The target is a zinicin-like metallopeptidase from Peptococcus.

Target sequence: MAFPDIDEVQEMLEAACEEIPAAFYDELNLGIHLEPQVYLHPEGHGDLYILGQYSVSMIGSQISIYYGSFARVFAHADRAQVAREVRDTLLHEFRHHMEHRAGERDLEIEDELEMAAYHHEYAKRIGD

Starting nanobody, numbered sequentially along the chain: EVQLVESGGGLVQAGGSLRLSCVASGITYLMGERAWYRQPPGNERDWVATISGRRTEYADSVKGRFTVSRDNAKNTLYLQMNSLEPEDTATYYCWDLPSGIWGQGTLVTVSS

Computed backbone of the complex, before any changes:
């Protein structure tokens, strides 16, 4: 079995973090956590896994990435596919972070404008 | 168990440099907020520098002389202190926001 170990996935996550513009980390003061456990969806039947989660508490916001869930869902994927899925999961959780920040500032259409700016910045960095 | 251990303090002449380290164990996150504080003898703990994500911030009294950085692979936070002055004499503490844990501190003494 060639599924990457948690240290290898940590390296993939670190690489993905370097791609994220510095400003997107604003207010993500609890950071990005690679958790070893499997996280099952509470409304699933033991076969629906949560790969990542965005959480807000009184002291800040965090993103969690569940290594155990990746190992279950992508058990047969090659390393390149695992790296892509880690990156995609991280970006999905950053979208929630950006939506949360937009909601705290203003409830108008500002959220749609900020999401458009986020996608533009991301596409620009990938195009480099 | 979550622990922060500072090192690198010592006696240094004014104008000198020191590099402090804060090694974290039991913590495996990236890009969260960590900070340096210092407590001069007989005084309260004062904020020195913060790193969160890839942004750094500094107290006015140290800006331009001190640099905070981190090495995620080693779970280590650094404070590079240059152009040290006797007023920088203090016990320096590392603080981790996600865990709420403080280190034990490392003493820096700057002599004239």
């Amino acid at each position: 079995m060639a599924f990457p170990d948690i240290d290898e996935v940590q390296e993939m996550l670190e690489a993905a973090c370097e791609e994220i513009p510095a400003a997107f980390y604003d207010e993500l003061n609890l950071g990005i956590h690679l958790e070893p456990q499997v996280y099952l969806h509470p409304e699933g039947h033991g076969d629906l896994y949560i790969l990542g989660q965005y959480s807000v508490s009184m002291i800040g916001s965090q993103i969690s990435i569940y290594y155990g869930s990746f190992a279950r869902v992508f058990a047969h994927a090659d390393r390149a596919q695992v790296a892509r899925e880690v990156r995609d999961t991280l970006l999905h959780e950053f979208r929630h972070h950006m939506e949360h920040r937009a909601g705290e500032r203003d409830l108008e259409i500002e959220d749609e404008l900020e999401m458009a700016a986020y996608h533009h910045e991301y596409a620009k960095r990938i195009g480099d | 168990e979550v622990q922060l251990v500072e090192s690198g303090g010592g006696l240094v002449q004014a104008g000198g440099s020191l590099r402090l380290s804060c090694v974290a164990s039991g913590i495996t996150y990236l890009m969260g907020e960590r900070a340096w504080y210092r407590q001069p003898p007989g005084n309260e703990r004062d904020w020195v520098a913060t790193i969160s994500g890839r942004r750094t911030e500094y107290a006015d009294s140290v800006k331009g002389r001190f640099t905070v950085s981190r090495d995620n692979a080693k779970n280590t936070l650094y404070l590079q202190m240059n152009s040290l002055e006797p007023e920088d004499t203090a016990t320096y503490y590392c603080w981790d926001l996600p865990s709420g844990i403080w280190g034990q501190g490392t003493l820096v003494t700057v002599s004239s």

All structures and binding effects described here are predicted by computation, and none has been measured in the laboratory.

The first mutant, M31N/P98Q, is strongly disfavored by the calculation. In CDR1, Asn31 still lies against the target's Tyr25, as Met31 did. In CDR3, Gln98 keeps the proline's contact with target Leu30 and adds a hydrogen bond to target His33. The binder's Arg54 also gains one, to the backbone of target Glu18. These additions may not repay the cost of putting polar amides against greasy surfaces. The starting sequence remains the working design.

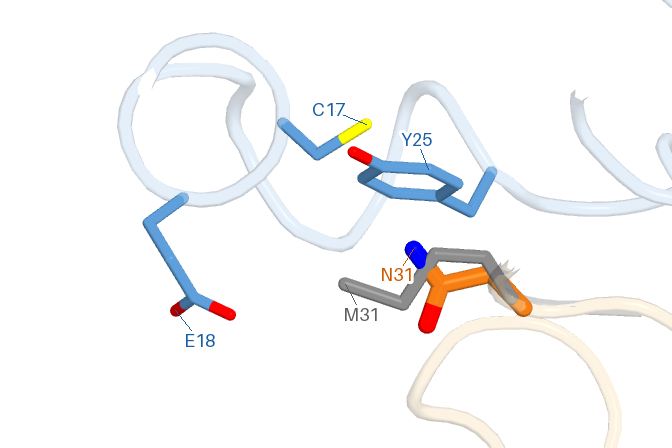
M31N beside target Cys17, Glu18 and Tyr25, with the old side chain in gray, the new one in orange and target residues in blue. In every panel, a dashed line is a polar contact in that particular model; the text follows the consensus of the predictions, so the two can differ.

For M31Y/R54M the predicted effect is positive, and this becomes the working design. Tyr31 reaches both Cys17 and Tyr25 of the target, where methionine reached only Tyr25. In CDR2, Arg54 had a salt bridge to target Glu18 and hydrogen bonds to the backbone of Cys17 and Ile20. Met54 gives these up, keeps the contact with target Ala22 and adds Tyr25. The binder's Leu30 loses touch with target Leu13. Covering the nonpolar patch around Tyr25 seems to be worth more than the lost polar bonds, though neither mutation can be credited alone.

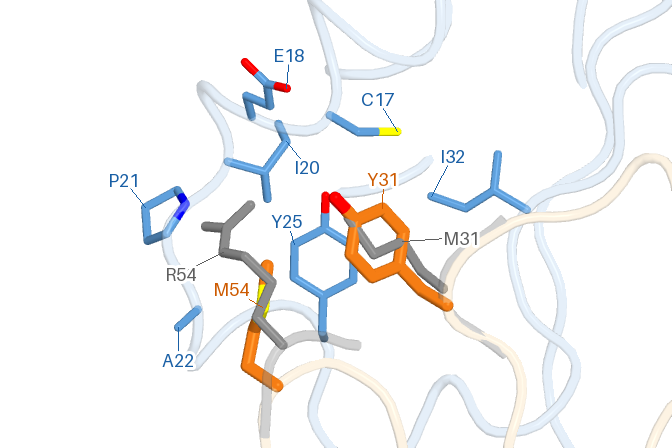
R54M and M31Y with target Cys17, Glu18, Ile20, Ala22 and Tyr25.

L30V/R55G has a large negative predicted effect. In the working design, the binder's Leu30 rests on target Glu14 and makes a backbone hydrogen bond with Ile32, while Arg55 in CDR2 forms a salt bridge with target Asp26. The mutant cannot be placed reliably on the target, so its contacts are unknown. Shortening the leucine, removing the charge pair or both could be responsible.

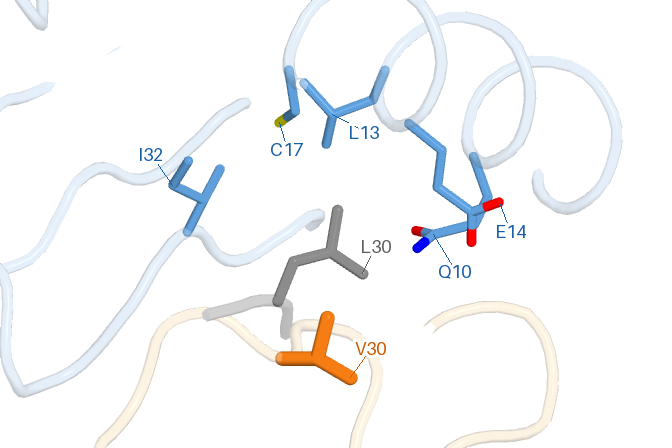
L30V laid onto the earlier design's pose, near target Gln10, Leu13, Glu14, Cys17 and Ile32.

The calculation strongly disfavors G53N. Gly53 in CDR2 only grazes target Tyr25, and asparagine makes fuller contact with that ring, so the contacts do not explain the loss. The loop may need a backbone shape that glycine adopts easily, or there may be too little room for a side chain.

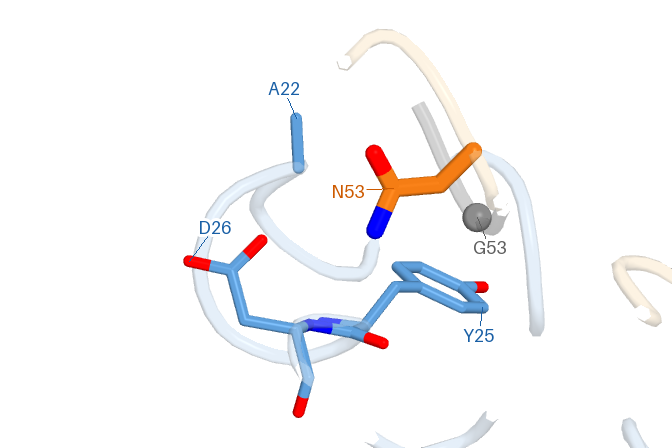
G53N beside target Ala22, Tyr25 and Asp26.

M54H/G100Q is favored by the calculation, and both mutations join the working design. His54 sits against target Ala22 and Tyr25 just as methionine did, but offers a flat, more polar ring. In CDR3, Gln100 reaches Ile59 in a target loop, where glycine had no lasting contact. The binder's Leu30 also regains target Leu13. The benefit could come from either mutation.

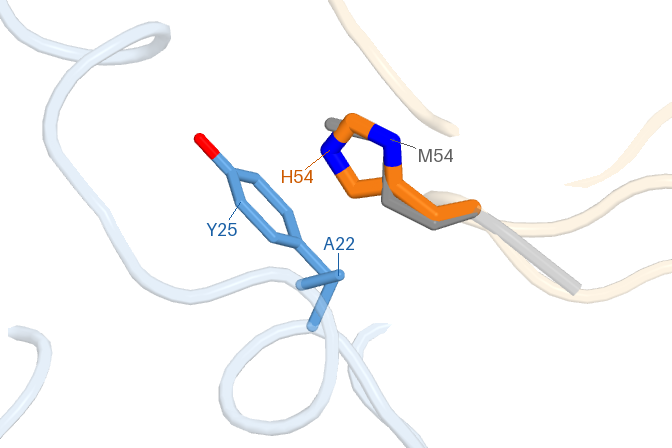
M54H against target Ala22 and Tyr25.

With Y29R/R55L, the predicted effect is strongly negative. Tyr29 in CDR1 had leaned on target His33, and Arg55 on target Asp26. Neither replacement finds a stable partner, and the nanobody shifts on the target. With both contacts gone and the pose changed, the two mutations cannot be judged separately.

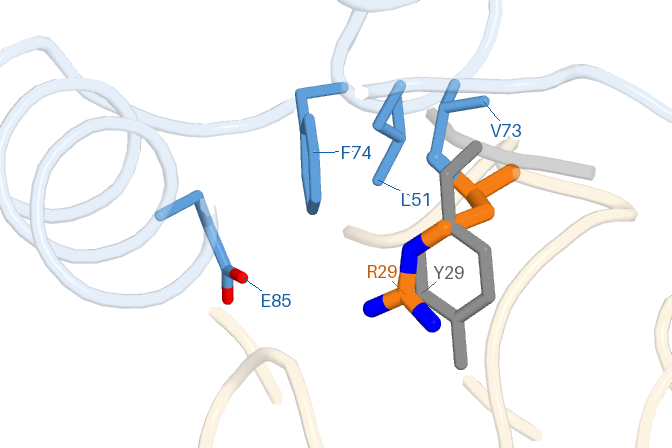
Y29R with the old binder laid onto the new pose, showing target Leu51, Val73, Phe74 and Glu85.

Y29T is favored by the calculation and is carried into the working design. Threonine keeps the tyrosine's contact with target His33 and adds one with target Gly31. Since this is a single mutation, the gain belongs to position 29. A short, β-branched side chain probably fits closer to the start of the target's strand, and it suits the extended backbone with which neighboring binder Leu30 bonds to that strand.

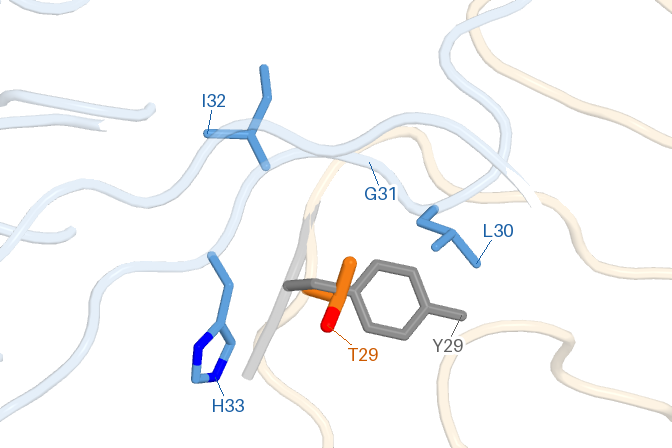
Y29T beside target Leu30, Gly31, Ile32 and His33.

The predicted effect of Y31F/R55W is negative. Phe31 touches the same target residues as tyrosine, Cys17 and Tyr25. Arg55 by now only brushes target Asp26, and tryptophan makes no consistent contact in its place. So little changes that the cause is unclear. It could be the missing tyrosine hydroxyl, or the exchange of a positive charge near an acidic surface for a large, unused ring.

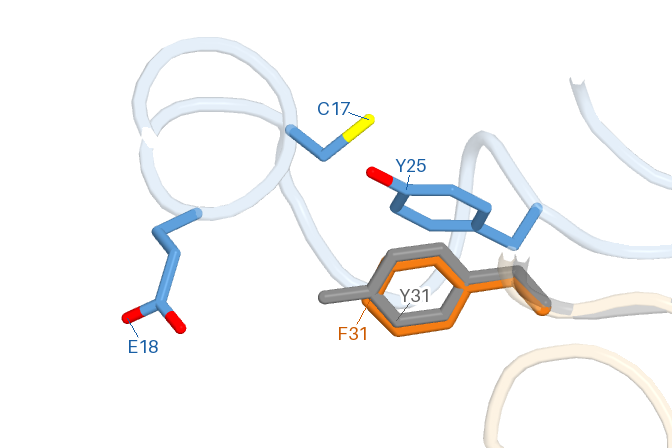
Y31F with target Cys17, Glu18 and Tyr25.

G53F/H54Y is heavily disfavored by the calculation. Phe53 presses against target Ala22 and Tyr25, the patch His54 had covered, while Tyr54 keeps only Ala22 and the whole pose moves. Adjacent large rings may crowd this part of CDR2. As with G53N, giving position 53 a side chain adds contact in a mutant that fares worse.

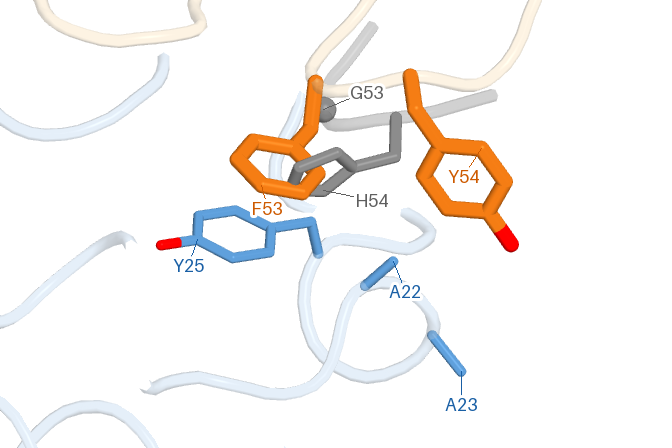
H54Y and G53F near target Ala22, Ala23 and Tyr25.

T29D/H54R gives a large negative predicted effect. Asp29 only skims target Leu30, Ile32 and His33, losing threonine's close fit against Gly31 and His33. Arg54 keeps target Ala22 and hydrogen-bonds to the backbone of Ile20, but leaves Tyr25. Elsewhere, binder Leu30 loses target Leu13, and binder Glu33 no longer rests against target Asn29. Charged groups are costly to shield from water, which may be why the fit loosens at both sites.

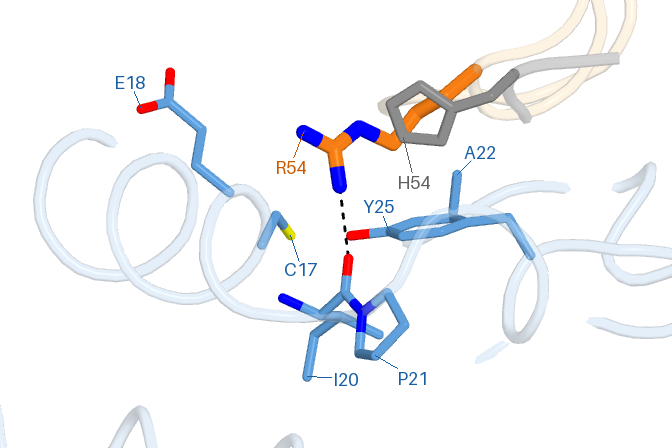
H54R with target Cys17, Glu18, Ile20, Ala22 and Tyr25.

L30V/S52N is also strongly disfavored by the calculation. Val30 keeps the backbone hydrogen bond with target Ile32, but touches Cys17 instead of Leu13 and Glu14. In CDR2, Ser52 had been at the fringe of target Leu28 and Asn29; asparagine settles against Asn29 and hydrogen-bonds to the backbone of Glu27. Binder Thr28 and His54 gain hydrogen bonds with target Gln10 and Asp26, respectively, and His54 picks up target Ala23 while losing Tyr25. The new polar bonds apparently cannot replace the packing on Leu13 and Tyr25.

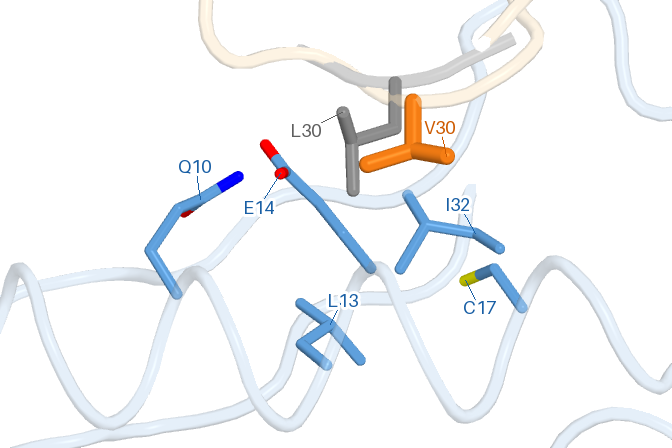
L30V among target Gln10, Leu13, Glu14, Cys17 and Ile32.

For Y31K, the predicted effect is large and negative. Tyrosine had spanned target Cys17 and Tyr25, and with lysine the calculation finds no dependable binding position. This single mutation shows how much the prediction rests on position 31. A flexible, charged chain is probably a poor substitute for a broad ring on this nonpolar patch.

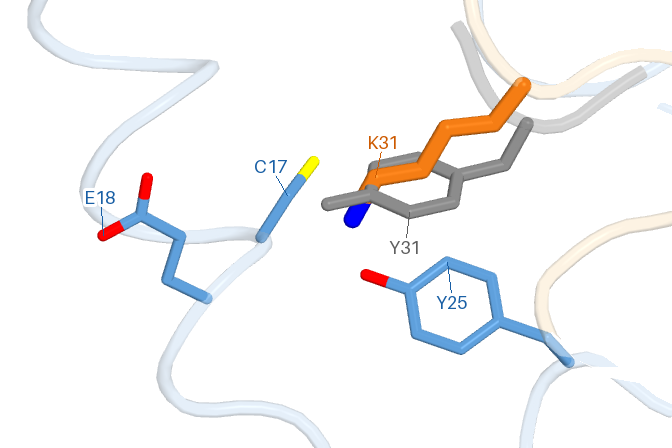
Y31K laid onto the earlier design's pose, beside target Cys17, Glu18 and Tyr25.

The calculation disfavors E33R/L97G. At the end of CDR1, Arg33 keeps both the glutamate's backbone hydrogen bond with target Asn29 and its packing there, despite the reversed charge. In CDR3, Leu97 had covered target Asn29 and Leu30, whereas glycine is left with only a faint contact to Leu30. The missing leucine is the more visible explanation, although the charge reversal may contribute.

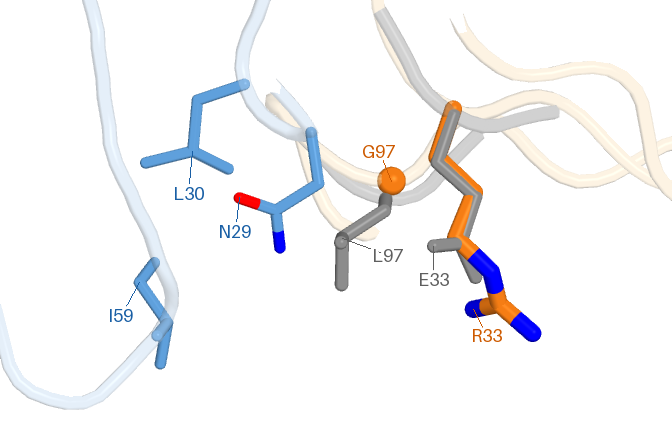
E33R and L97G with target Asn29, Leu30 and Ile59.

L30P has a strongly negative predicted effect. A backbone hydrogen bond with target Ile32 survives, but the proline ring does not reach Leu13 or Glu14 on the target's helix. The binder's Thr29 also loses target Gly31. Taken with the valine mutants, this suggests that position 30 needs leucine's reach as well as its backbone bond.

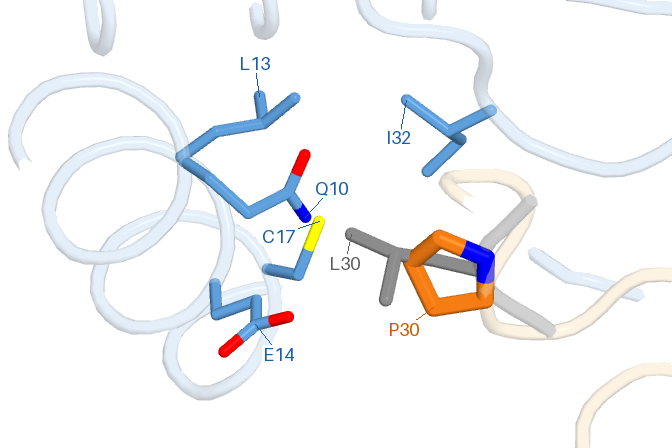
L30P near target Gln10, Leu13, Glu14, Cys17 and Ile32.

Y31S/S52W is sharply disfavored by the calculation. Serine removes the ring that lay across target Cys17 and Tyr25, and tryptophan adds bulk where Ser52 just met target Leu28 and Asn29. No trustworthy pose emerges. Given the result for Y31K, losing the tyrosine could be enough, so this says little about tryptophan at position 52.

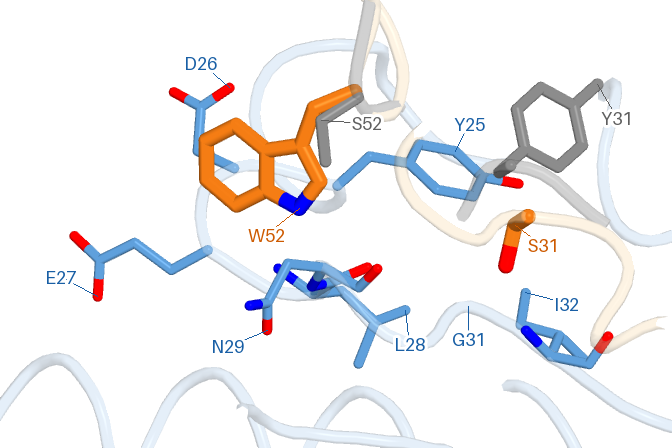
S52W and Y31S laid onto the earlier design's pose, with target Tyr25, Asp26, Glu27, Leu28, Asn29, Gly31 and Ile32.

T29L comes out with a negative predicted effect. Leucine touches target Gly31 and His33 as threonine did, and the binder's Thr28 even gains contacts with target Gln10 and Leu34. These contacts do not account for the decline. Threonine's compact shape or its hydroxyl may simply suit the site better.

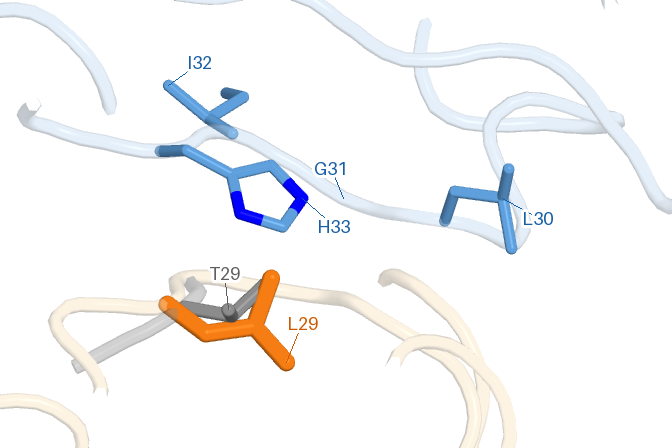
T29L beside target Leu30, Gly31, Ile32 and His33.

T29K is likewise disfavored by the calculation. Lysine keeps target Gly31 and His33 and extends to target Leu30, but forms no salt bridge to reward its charge. Tyrosine, leucine and lysine all rank below threonine here, which suggests that a close fit matters more than a longer reach.

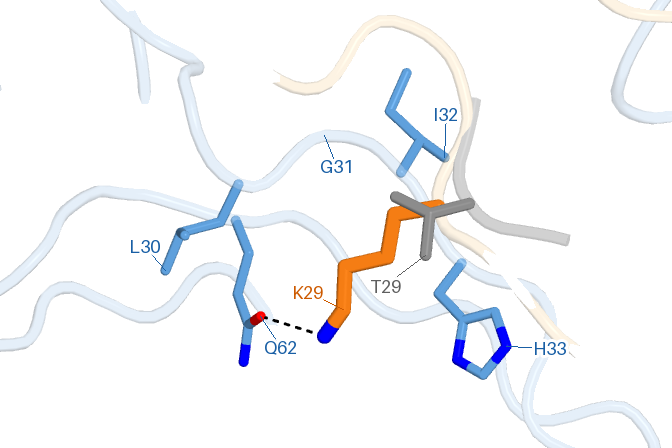
T29K with target Leu30, Gly31, Ile32, His33 and Gln62.

The best design overall is therefore the working design reached with Y29T, which differs from the start by Y29T/M31Y/R54H/G100Q. The calculation strongly favors it over the starting nanobody and models its interface with confidence.

Final sequence: EVQLVESGGGLVQAGGSLRLSCVASGITTLYGERAWYRQPPGNERDWVATISGHRTEYADSVKGRFTVSRDNAKNTLYLQMNSLEPEDTATYYCWDLPSQIWGQGTLVTVSS

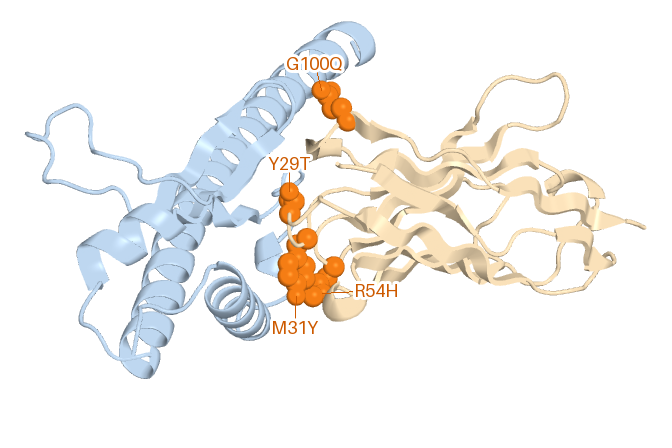
The whole final complex, with the target in pale blue, the binder in pale orange and side chains that differ from the start as orange spheres.

Against this target, the predictions favor an interface centered on CDR1, with backbone hydrogen bonds from binder Leu30 to target Ile32 and from binder Glu33 to target Asn29. They favor a small, uncharged threonine at position 29 against target Gly31 and His33, a leucine at 30 long enough to reach Leu13 and Glu14, and an aromatic side chain at 31, best as tyrosine, across Cys17 and Tyr25.

In CDR2, the favored arrangement is glycine at 53 and a moderately sized side chain at 54, such as histidine, covering target Ala22 and Tyr25. In CDR3, Leu97 covers target Asn29 and Leu30, and Pro98 also rests on that leucine; both were changed only in disfavored double mutants. Binder Arg55 and Gln100 make no firm contact in the final model, so their roles are uncertain, though every mutant that replaced Arg55 fared worse.

The predictions argue against long or charged side chains at binder position 29, shorter ones at 30, small polar or charged ones at 31, and added bulk at 53. They also argue against trading close packing around target Leu13, Cys17 and Tyr25 for extra hydrogen bonds.